The target was DNA-deoxyinosine glycosylase from Bacteroidales: MASVHKQSFPPIEDGHLEILILGSLPGDESIRRGQYYAHPRNRFWPLMAKLLGKPLPDDYAERTEMLLSAHIGLWDVAHSAIRKGSADIQICDEEPNDIRSLIERNPRLHTIAFNGKKAEAMFRKHFPEILAIRCLLMPSTSPANAGKTLDLLVKDWNRIFSL

The starting design was a 71-residue minibinder: MELREEDYLEQVKKSDASFEERKAALEKRIKFIEDPKKREEYLKALKEAKTDKELFKVALRANLQLHRESR

Folding the sequences together gives this model.
Amino acid sequence: MASVHKQSFPPIEDGHLEILILGSLPGDESIRRGQYYAHPRNRFWPLMAKLLGKPLPDDYAERTEMLLSAHIGLWDVAHSAIRKGSADIQICDEEPNDIRSLIERNPRLHTIAFNGKKAEAMFRKHFPEILAIRCLLMPSTSPANAGKTLDLLVKDWNRIFSL
Amino acid sequence: MELREEDYLEQVKKSDASFEERKAALEKRIKFIEDPKKREEYLKALKEAKTDKELFKVALRANLQLHRESR
């Protein structure tokens, strides 16, 4: 059996998060570039710019600063996972990131938003006791979620700012 | 949108965590409240909570207080 080990990135956080956005595991283009949501058709960055009322920066460092200035952090639930066999993608044996420690480092955190159902399912599996923080399931920003236009995503994702 | 009781209780039904584990996790959040009067009030309410509906009410208050302190 051939296995391919995939690892997520360090979190984007500064100890002052109010909102944490969690994906499941980075896609291949994101891994290749070392950047969150790097696939050119992923709507995440245009979505964030629109929600924040800002022009979308071209530079990745400016994009991450745009989020941190709004007290929004990023991570993925899985730290690592293994693809078994010769199939393209078959996630198994995931090891979670230490999200408990991230929450403790960010005492102002009040909302966790899951970018897609897989992130939510993984979070509930590995952190079943963490129920006292508002958790929102958001429609995936992936281009595979063809039923949601950018405007529809904005409508749903705007809920992360309401408390 | 605030934490909703219906959503919270539905997640409790699906969770493998025990009532005591859920209380312990909420206690950790309450300890980050800076206002010592509010922190003591919510720790007392947590200690007295016997049901998940009561836990939800403590969680909602604690989250609102933490949000207020972040501003």
């Amino acid at each position: 059996m051939a296995s391919v080990h995939k690892q997520s990135f360090p979190p984007i956080e500064d100890g002052h998060l109010e909102i944490l956005i969690l994906g499941s595991l980075p896609g291949d283009e994101s891994i290749r570039r070392g950047q969150y949501y790097a696939h050119p058709r992923n709507r995440f960055w245009p979505l964030m710019a629109k929600l924040l009322g800002k022009p979308l920066p071209d530079d990745y460092a400016e994009r991450t600063e745009m989020l941190l200035s709004a007290h929004i952090g990023l991570w993925d639930v899985a730290h690592s996972a293994i693809r078994k066999g010769s199939a393209d993608i078959q996630i198994c044996d995931e090891e979670p990131n230490d999200i408990r420690s991230l929450i403790e480092r960010n005492p102002r955190l009040h909302t966790i938003a899951f970018n897609g159902k897989k992130a939510e399912a993984m979070f509930r599996k590995h952190f079943p006791e963490i129920l006292a923080i508002r958790c929102l399931l958001m429609p995936s920003t992936s281009p595979a979620n063809a039923g949601k236009t950018l405007d529809l995503l904005v409508k749903d994702w705007n809920r992360i700012f309401s408390l | 949108m605030e934490l909703r009781e219906e959503d919270y209780l539905e997640q409790v039904k699906k969770s493998d965590a025990s009532f005591e584990e859920r209380k312990a996790a909420l206690e950790k959040r309450i300890k980050f409240i800076e206002d010592p009067k509010k922190r003591e009030e919510y720790l007392k309410a947590l200690k007295e909570a016997k049901t998940d509906k009561e836990l939800f009410k403590v969680a909602l208050r604690a989250n609102l207080q933490l949000h207020r302190e972040s501003r």

The site consisted mostly of target loops, notably N106 to H110 and P128 to I133, with neighbouring helix and strand residues and the terminal L163. Below, residues numbered 100 or higher are the target's, and the rest are the binder's unless stated. Every structure and binding verdict here was predicted by computer, and none was measured.

## Mutant 1: S15V

S15V retained the predicted affinity of the starting design. S15, in a binder loop, had hydrogen-bonded to the backbone of P128 and rested against L131. Valine gave up the bond but touched both residues, so a compact nonpolar contact apparently compensated. The start remained the incumbent, meaning the best design so far.

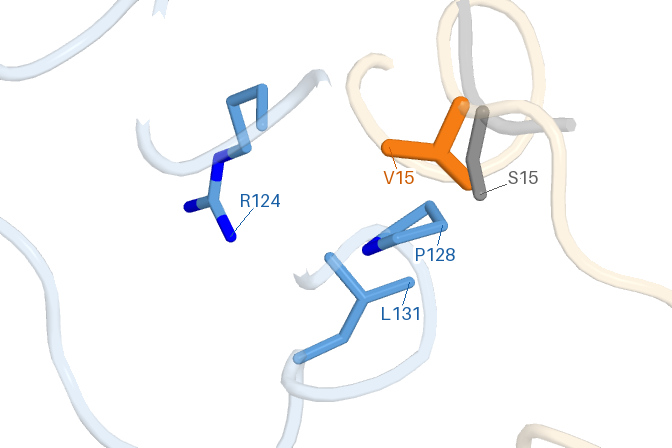
S15V near target R124, P128 and L131, with the old side chain gray, the new one orange and target residues blue. Each close-up shows one of several predicted models, with close polar atoms joined by dashes; a bond that most other predictions lack is treated as absent in the text.

## Mutant 2: A17R

Honestly, the A17R mutant looked like a big step backward in the prediction. The loop alanine had nestled against P128 and E129, whereas the arginine version could not be placed reliably. Arginine can pair with glutamate, but here its bulk probably outweighed any attraction to E129.

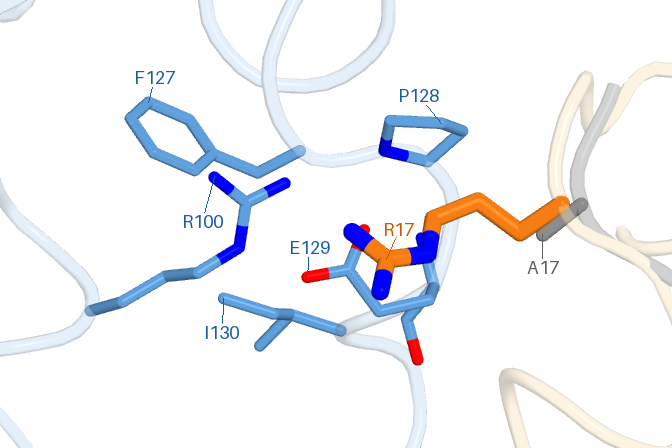
A17R laid onto the earlier pose, near target F127, P128, E129 and I130.

## Mutant 3: L3F+F32H

L3F+F32H made predicted binding stronger. In the N-terminal loop, F3 kept leucine's contact with R134 and also reached A132, plausibly because the ring is broader. On helix 2, F32 had leaned on E104, while the more polar H32 met P107. The pair became the incumbent, though neither swap could be credited alone.

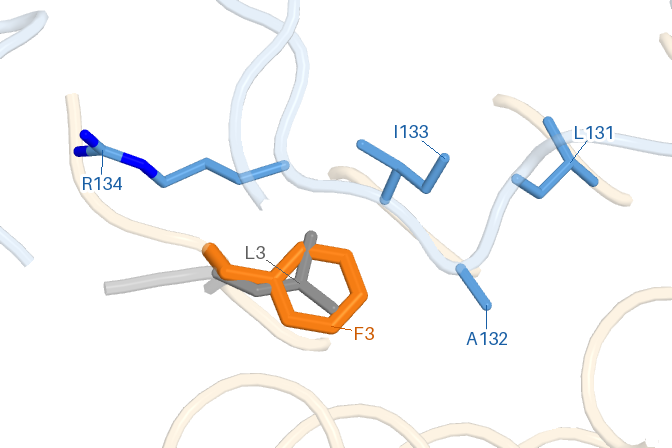
L3F beside target L131, A132, I133 and R134.

## Mutant 4: E34N

For E34N, modelled binding moved in neither direction. The loop glutamate had formed a salt bridge with R108, and the neutral asparagine found no lasting partner, while M1 picked up L163. The bridge seemed to contribute little, as often happens near solvent. The incumbent kept E34.

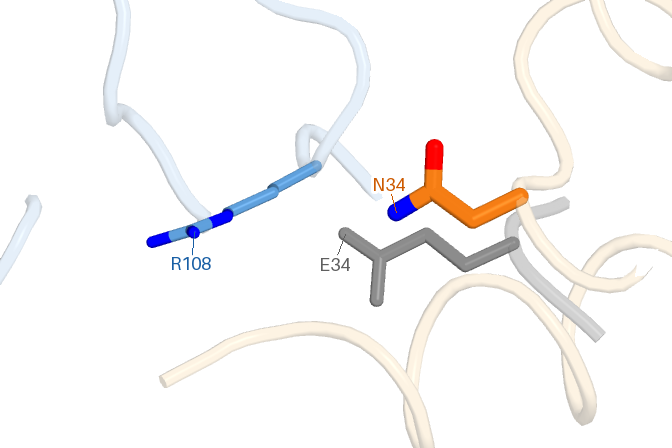
E34N beside target R108.

## Mutant 5: S15L

S15L was a large predicted regression from the incumbent. Serine had bonded to the P128 backbone, and leucine left no trustworthy bound arrangement. Since valine had lost that bond harmlessly, leucine's extra length was the likelier problem.

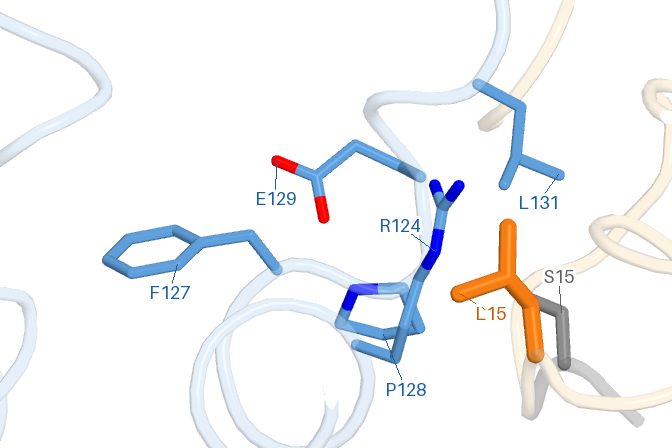
S15L laid onto the earlier pose, near target R124, P128 and L131.

## Mutant 6: V12M+K28L

With V12M+K28L, computed affinity diminished sharply. V12 on helix 1 had only grazed L131, and K28 on helix 2 had made a salt bridge with E104. Neither replacement could be positioned with confidence. Crowding by methionine, loss of the charge pair, or both might have been responsible.

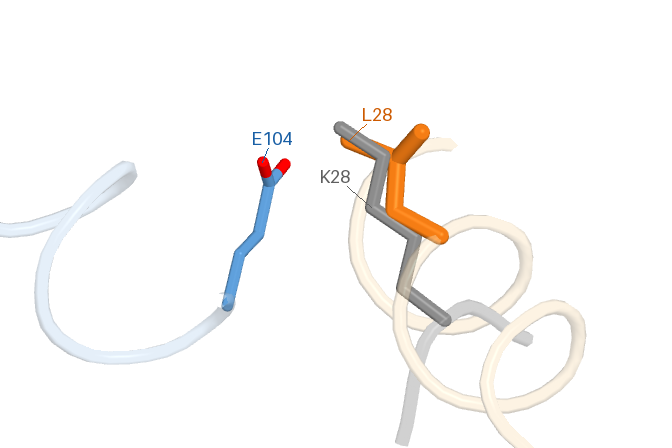
K28L beside target E104.

## Mutant 7: S15Y

The S15Y mutant looked like a major setback for predicted binding. Tyrosine traded the hydrogen bond to P128 for packing against R124 and P128, and Q11 moved from R124 to L131. The ring may have displaced its neighbour, again suggesting little room at position 15.

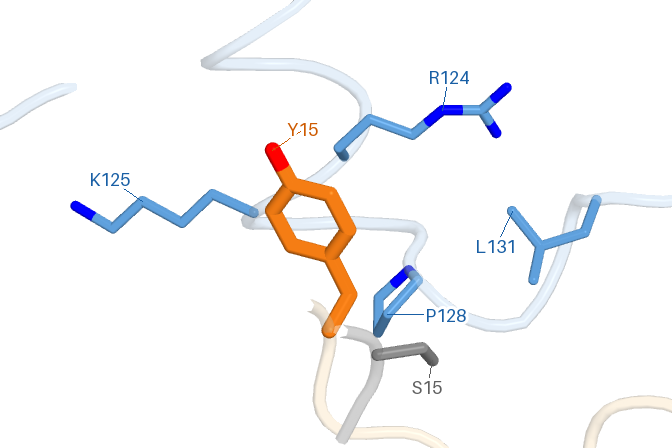
S15Y among target R124, K125, P128 and L131.

## Mutant 8: A17S

A17S made essentially no difference to expected binding. Serine preserved alanine's contacts with P128 and E129 and added a hydrogen bond to the P128 backbone. That bond may only have repaid the cost of taking a hydroxyl out of water. Alanine stayed.

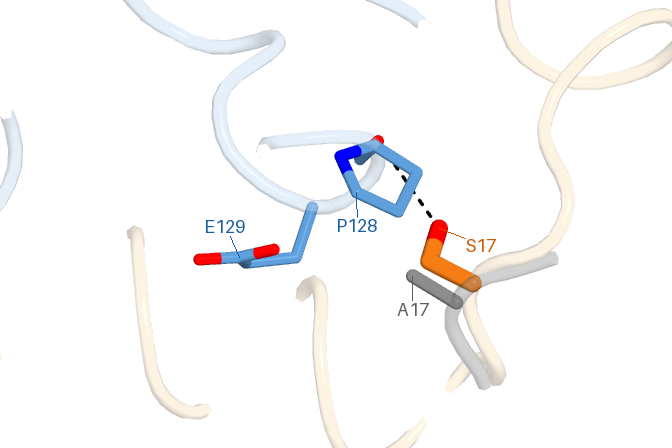
A17S beside target P128 and E129.

## Mutant 9: R29Y

For R29Y, the direction of predicted binding was upward. On helix 2, arginine had lain against A132 and I133 and bonded to the L109 backbone. Tyrosine kept the packing without that bond in this model. Meanwhile H32 gained I103, and N63 switched its hydrogen bond from the backbone of A132 to that of H110. A rigid, uncharged ring probably suited this nonpolar patch better, and the swap joined the incumbent.

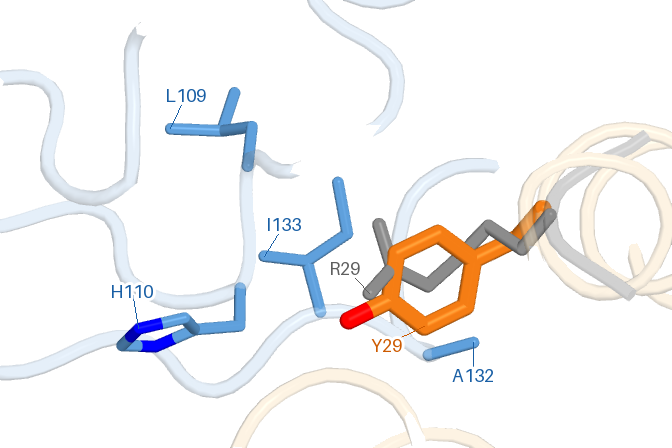
R29Y among target L109, H110, A132 and I133.

## Mutant 10: H67F

H67F was a computed improvement on the incumbent. Both rings, projecting from helix 4, touched H110 and L163, but the greasier phenylalanine was presumably the better partner for leucine. Elsewhere, H32 gained packing and a hydrogen bond with E104. This swap was carried forward too.

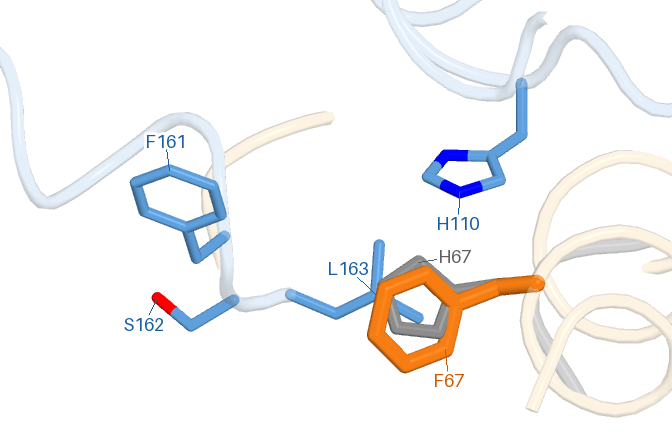
H67F among target H110, F161, S162 and L163.

## Mutant 11: L64Y

With L64Y, predicted affinity fell below the incumbent's. This helix 4 position contacted L163 before and after, so the local contacts did not explain the drop. Farther away, H32 let go of E104, which may have mattered.

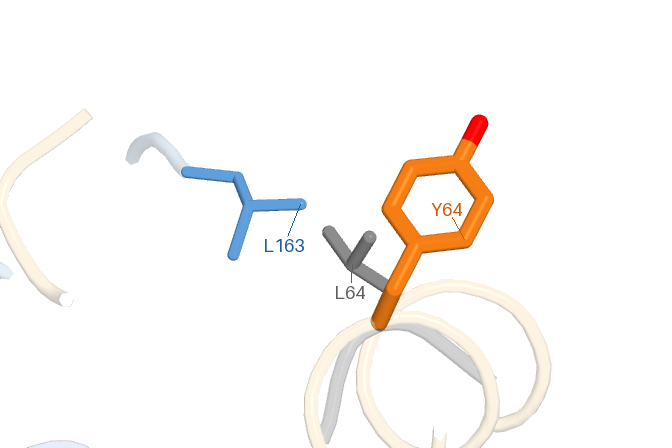
L64Y beside target L163.

## Mutant 12: E2Y

Frankly, the E2Y mutant looked far worse in the model. Near the N-terminus, glutamate had touched L136 and formed a salt bridge with R159, whereas tyrosine merely brushed L163. The hydrogen bonds from H32 to E104 and from Y29 to the L109 backbone, both present in the incumbent by then, also disappeared. The charge pair likely anchored this end of the binder.

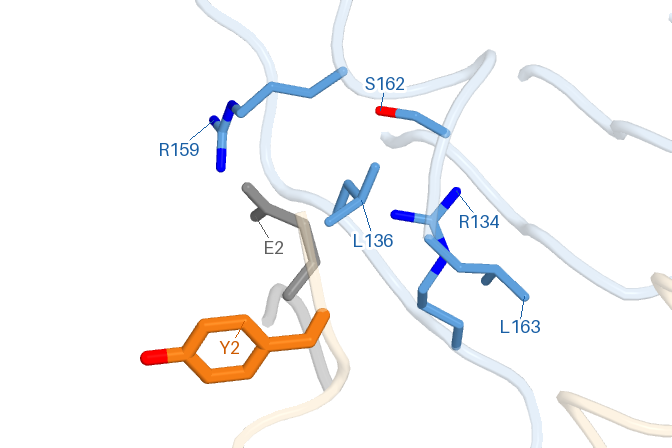
E2Y near target R134, L136, R159 and L163.

## Mutant 13: Y29R+H32Y

Y29R+H32Y made modelled binding much weaker. Back as arginine, residue 29 lost its hold on A132, I133 and the L109 backbone, only skimming I103, P107 and L109. Y32 kept histidine's interactions with E104 but lost I103 and P107. The binder also shifted: E2 left L136 and R159, F3 reached I133, and Q11 exchanged its bond to R124 for the backbones of L131 and I133. This mutant alone could not divide the blame between the swaps.

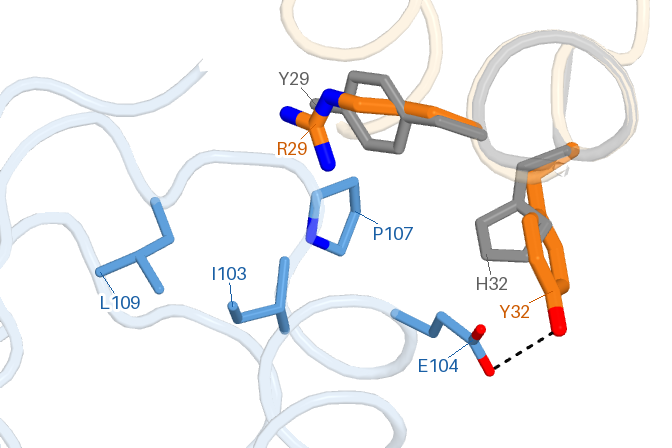
Y29R+H32Y with the old binder laid onto the new pose, near target I103, E104, P107 and L109.

## Mutant 14: S15L

For S15L on the updated incumbent, predicted binding went steeply downward. Once more, serine's bond to the P128 backbone gave way to a model with no dependable placement. The gains at positions 29 and 67 did not rescue leucine here.

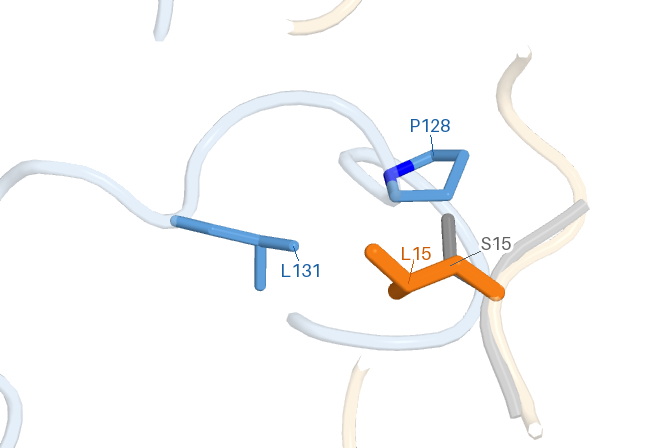
S15L laid onto the earlier pose, beside target P128 and L131.

## Mutant 15: S70Y

S70Y was a severe regression in computed binding. Near the end of helix 4, serine had touched target E18 and hydrogen-bonded to H110. Tyrosine spread across target E18, R108 and H110 and bonded to the R108 backbone. However, L26 lost A132, and the Y29 bond to L109 and H32 bond to E104 broke. Fitting the ring seemingly came at the expense of helix 2.

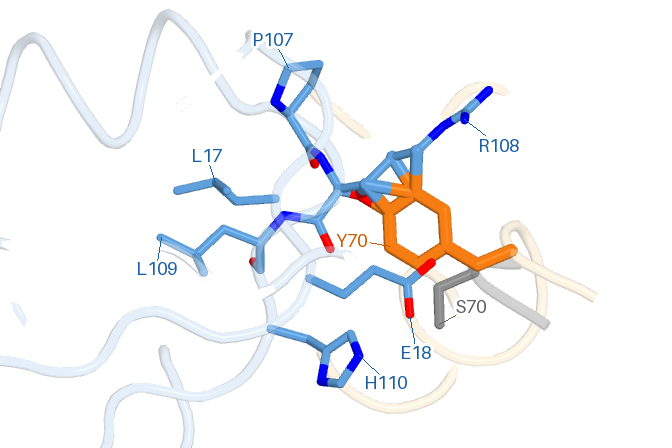
S70Y among target E18, R108, L109 and H110.

## Mutant 16: H32Y

With H32Y alone, expected affinity dropped far below the incumbent's. Histidine had fitted against I103, E104 and P107, hydrogen-bonding to E104 and the P107 backbone. Tyrosine retained only packing with P107, and Y29 lost its bond to L109. The longer side chain probably could not reproduce the geometry of histidine's compact, two-nitrogen ring.

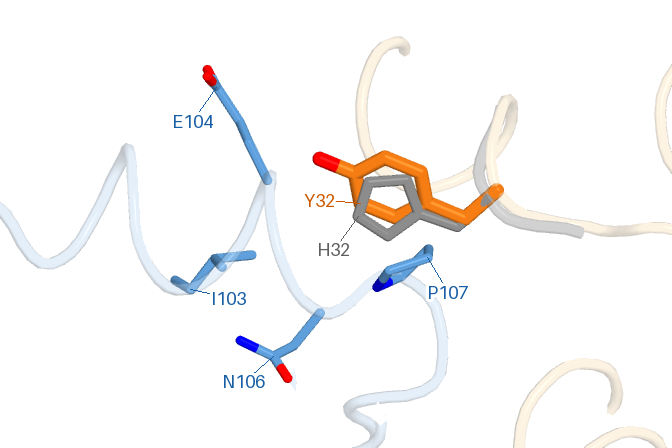
H32Y among target I103, E104, N106 and P107.

## Mutant 17: D16M

The D16M mutant looked like a wash in the prediction. Aspartate and methionine both made only glancing contact with P128, so this loop position seemed peripheral. The swap was not kept.

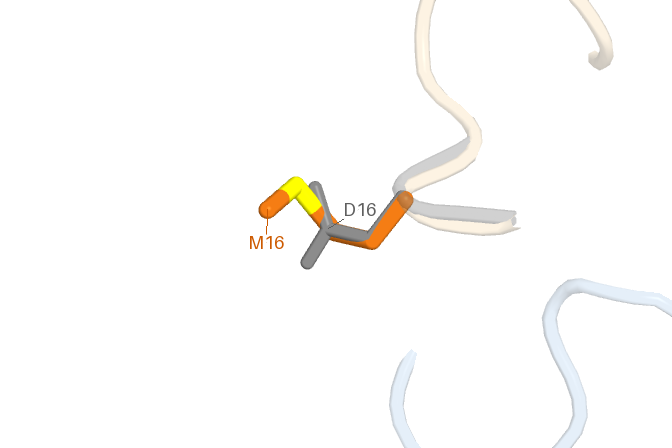
D16M, with no target residue close enough to be drawn.

## The resulting design

The best design carried L3F+R29Y+F32H+H67F and was predicted to bind far better than the start, with a confidently modelled interface: MEFREEDYLEQVKKSDASFEERKAALEKYIKHIEDPKKREEYLKALKEAKTDKELFKVALRANLQLFRESR

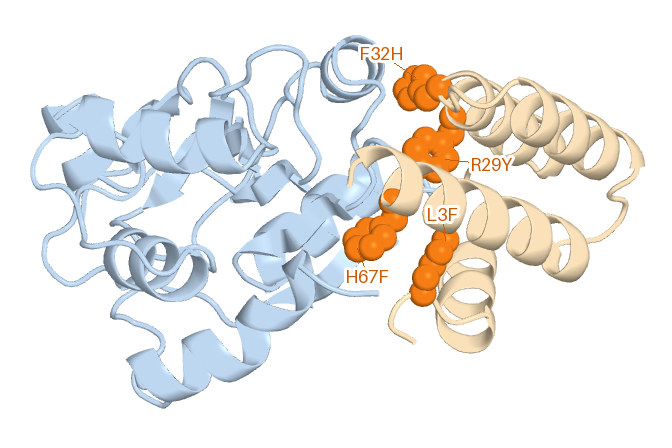
The whole final complex, with the target pale blue, the binder pale orange and side chains that differ from the start as orange spheres.

Against this target, the predictions favored aromatic rings on nonpolar patches: Y29 against A132 and I133, and F67 against L163 and H110. They also favored histidine over tyrosine at position 32, bridging E104 and the P107 backbone. F3 fitted beside A132 and R134, although its benefit was never separated from that of H32.

Among charges, the models supported keeping an acidic residue at position 2, opposite R159, while the E34 bridge was dispensable. V12 and K28 were safer left alone, having been costly when changed together. Beside P128, small residues fared best: serine or valine at 15, and alanine or serine at 17. The swaps to avoid were bulky residues at those two loop positions and tyrosine at 2, 32, 64 or 70, each of which came with lost hydrogen bonds between helix 2 and the target.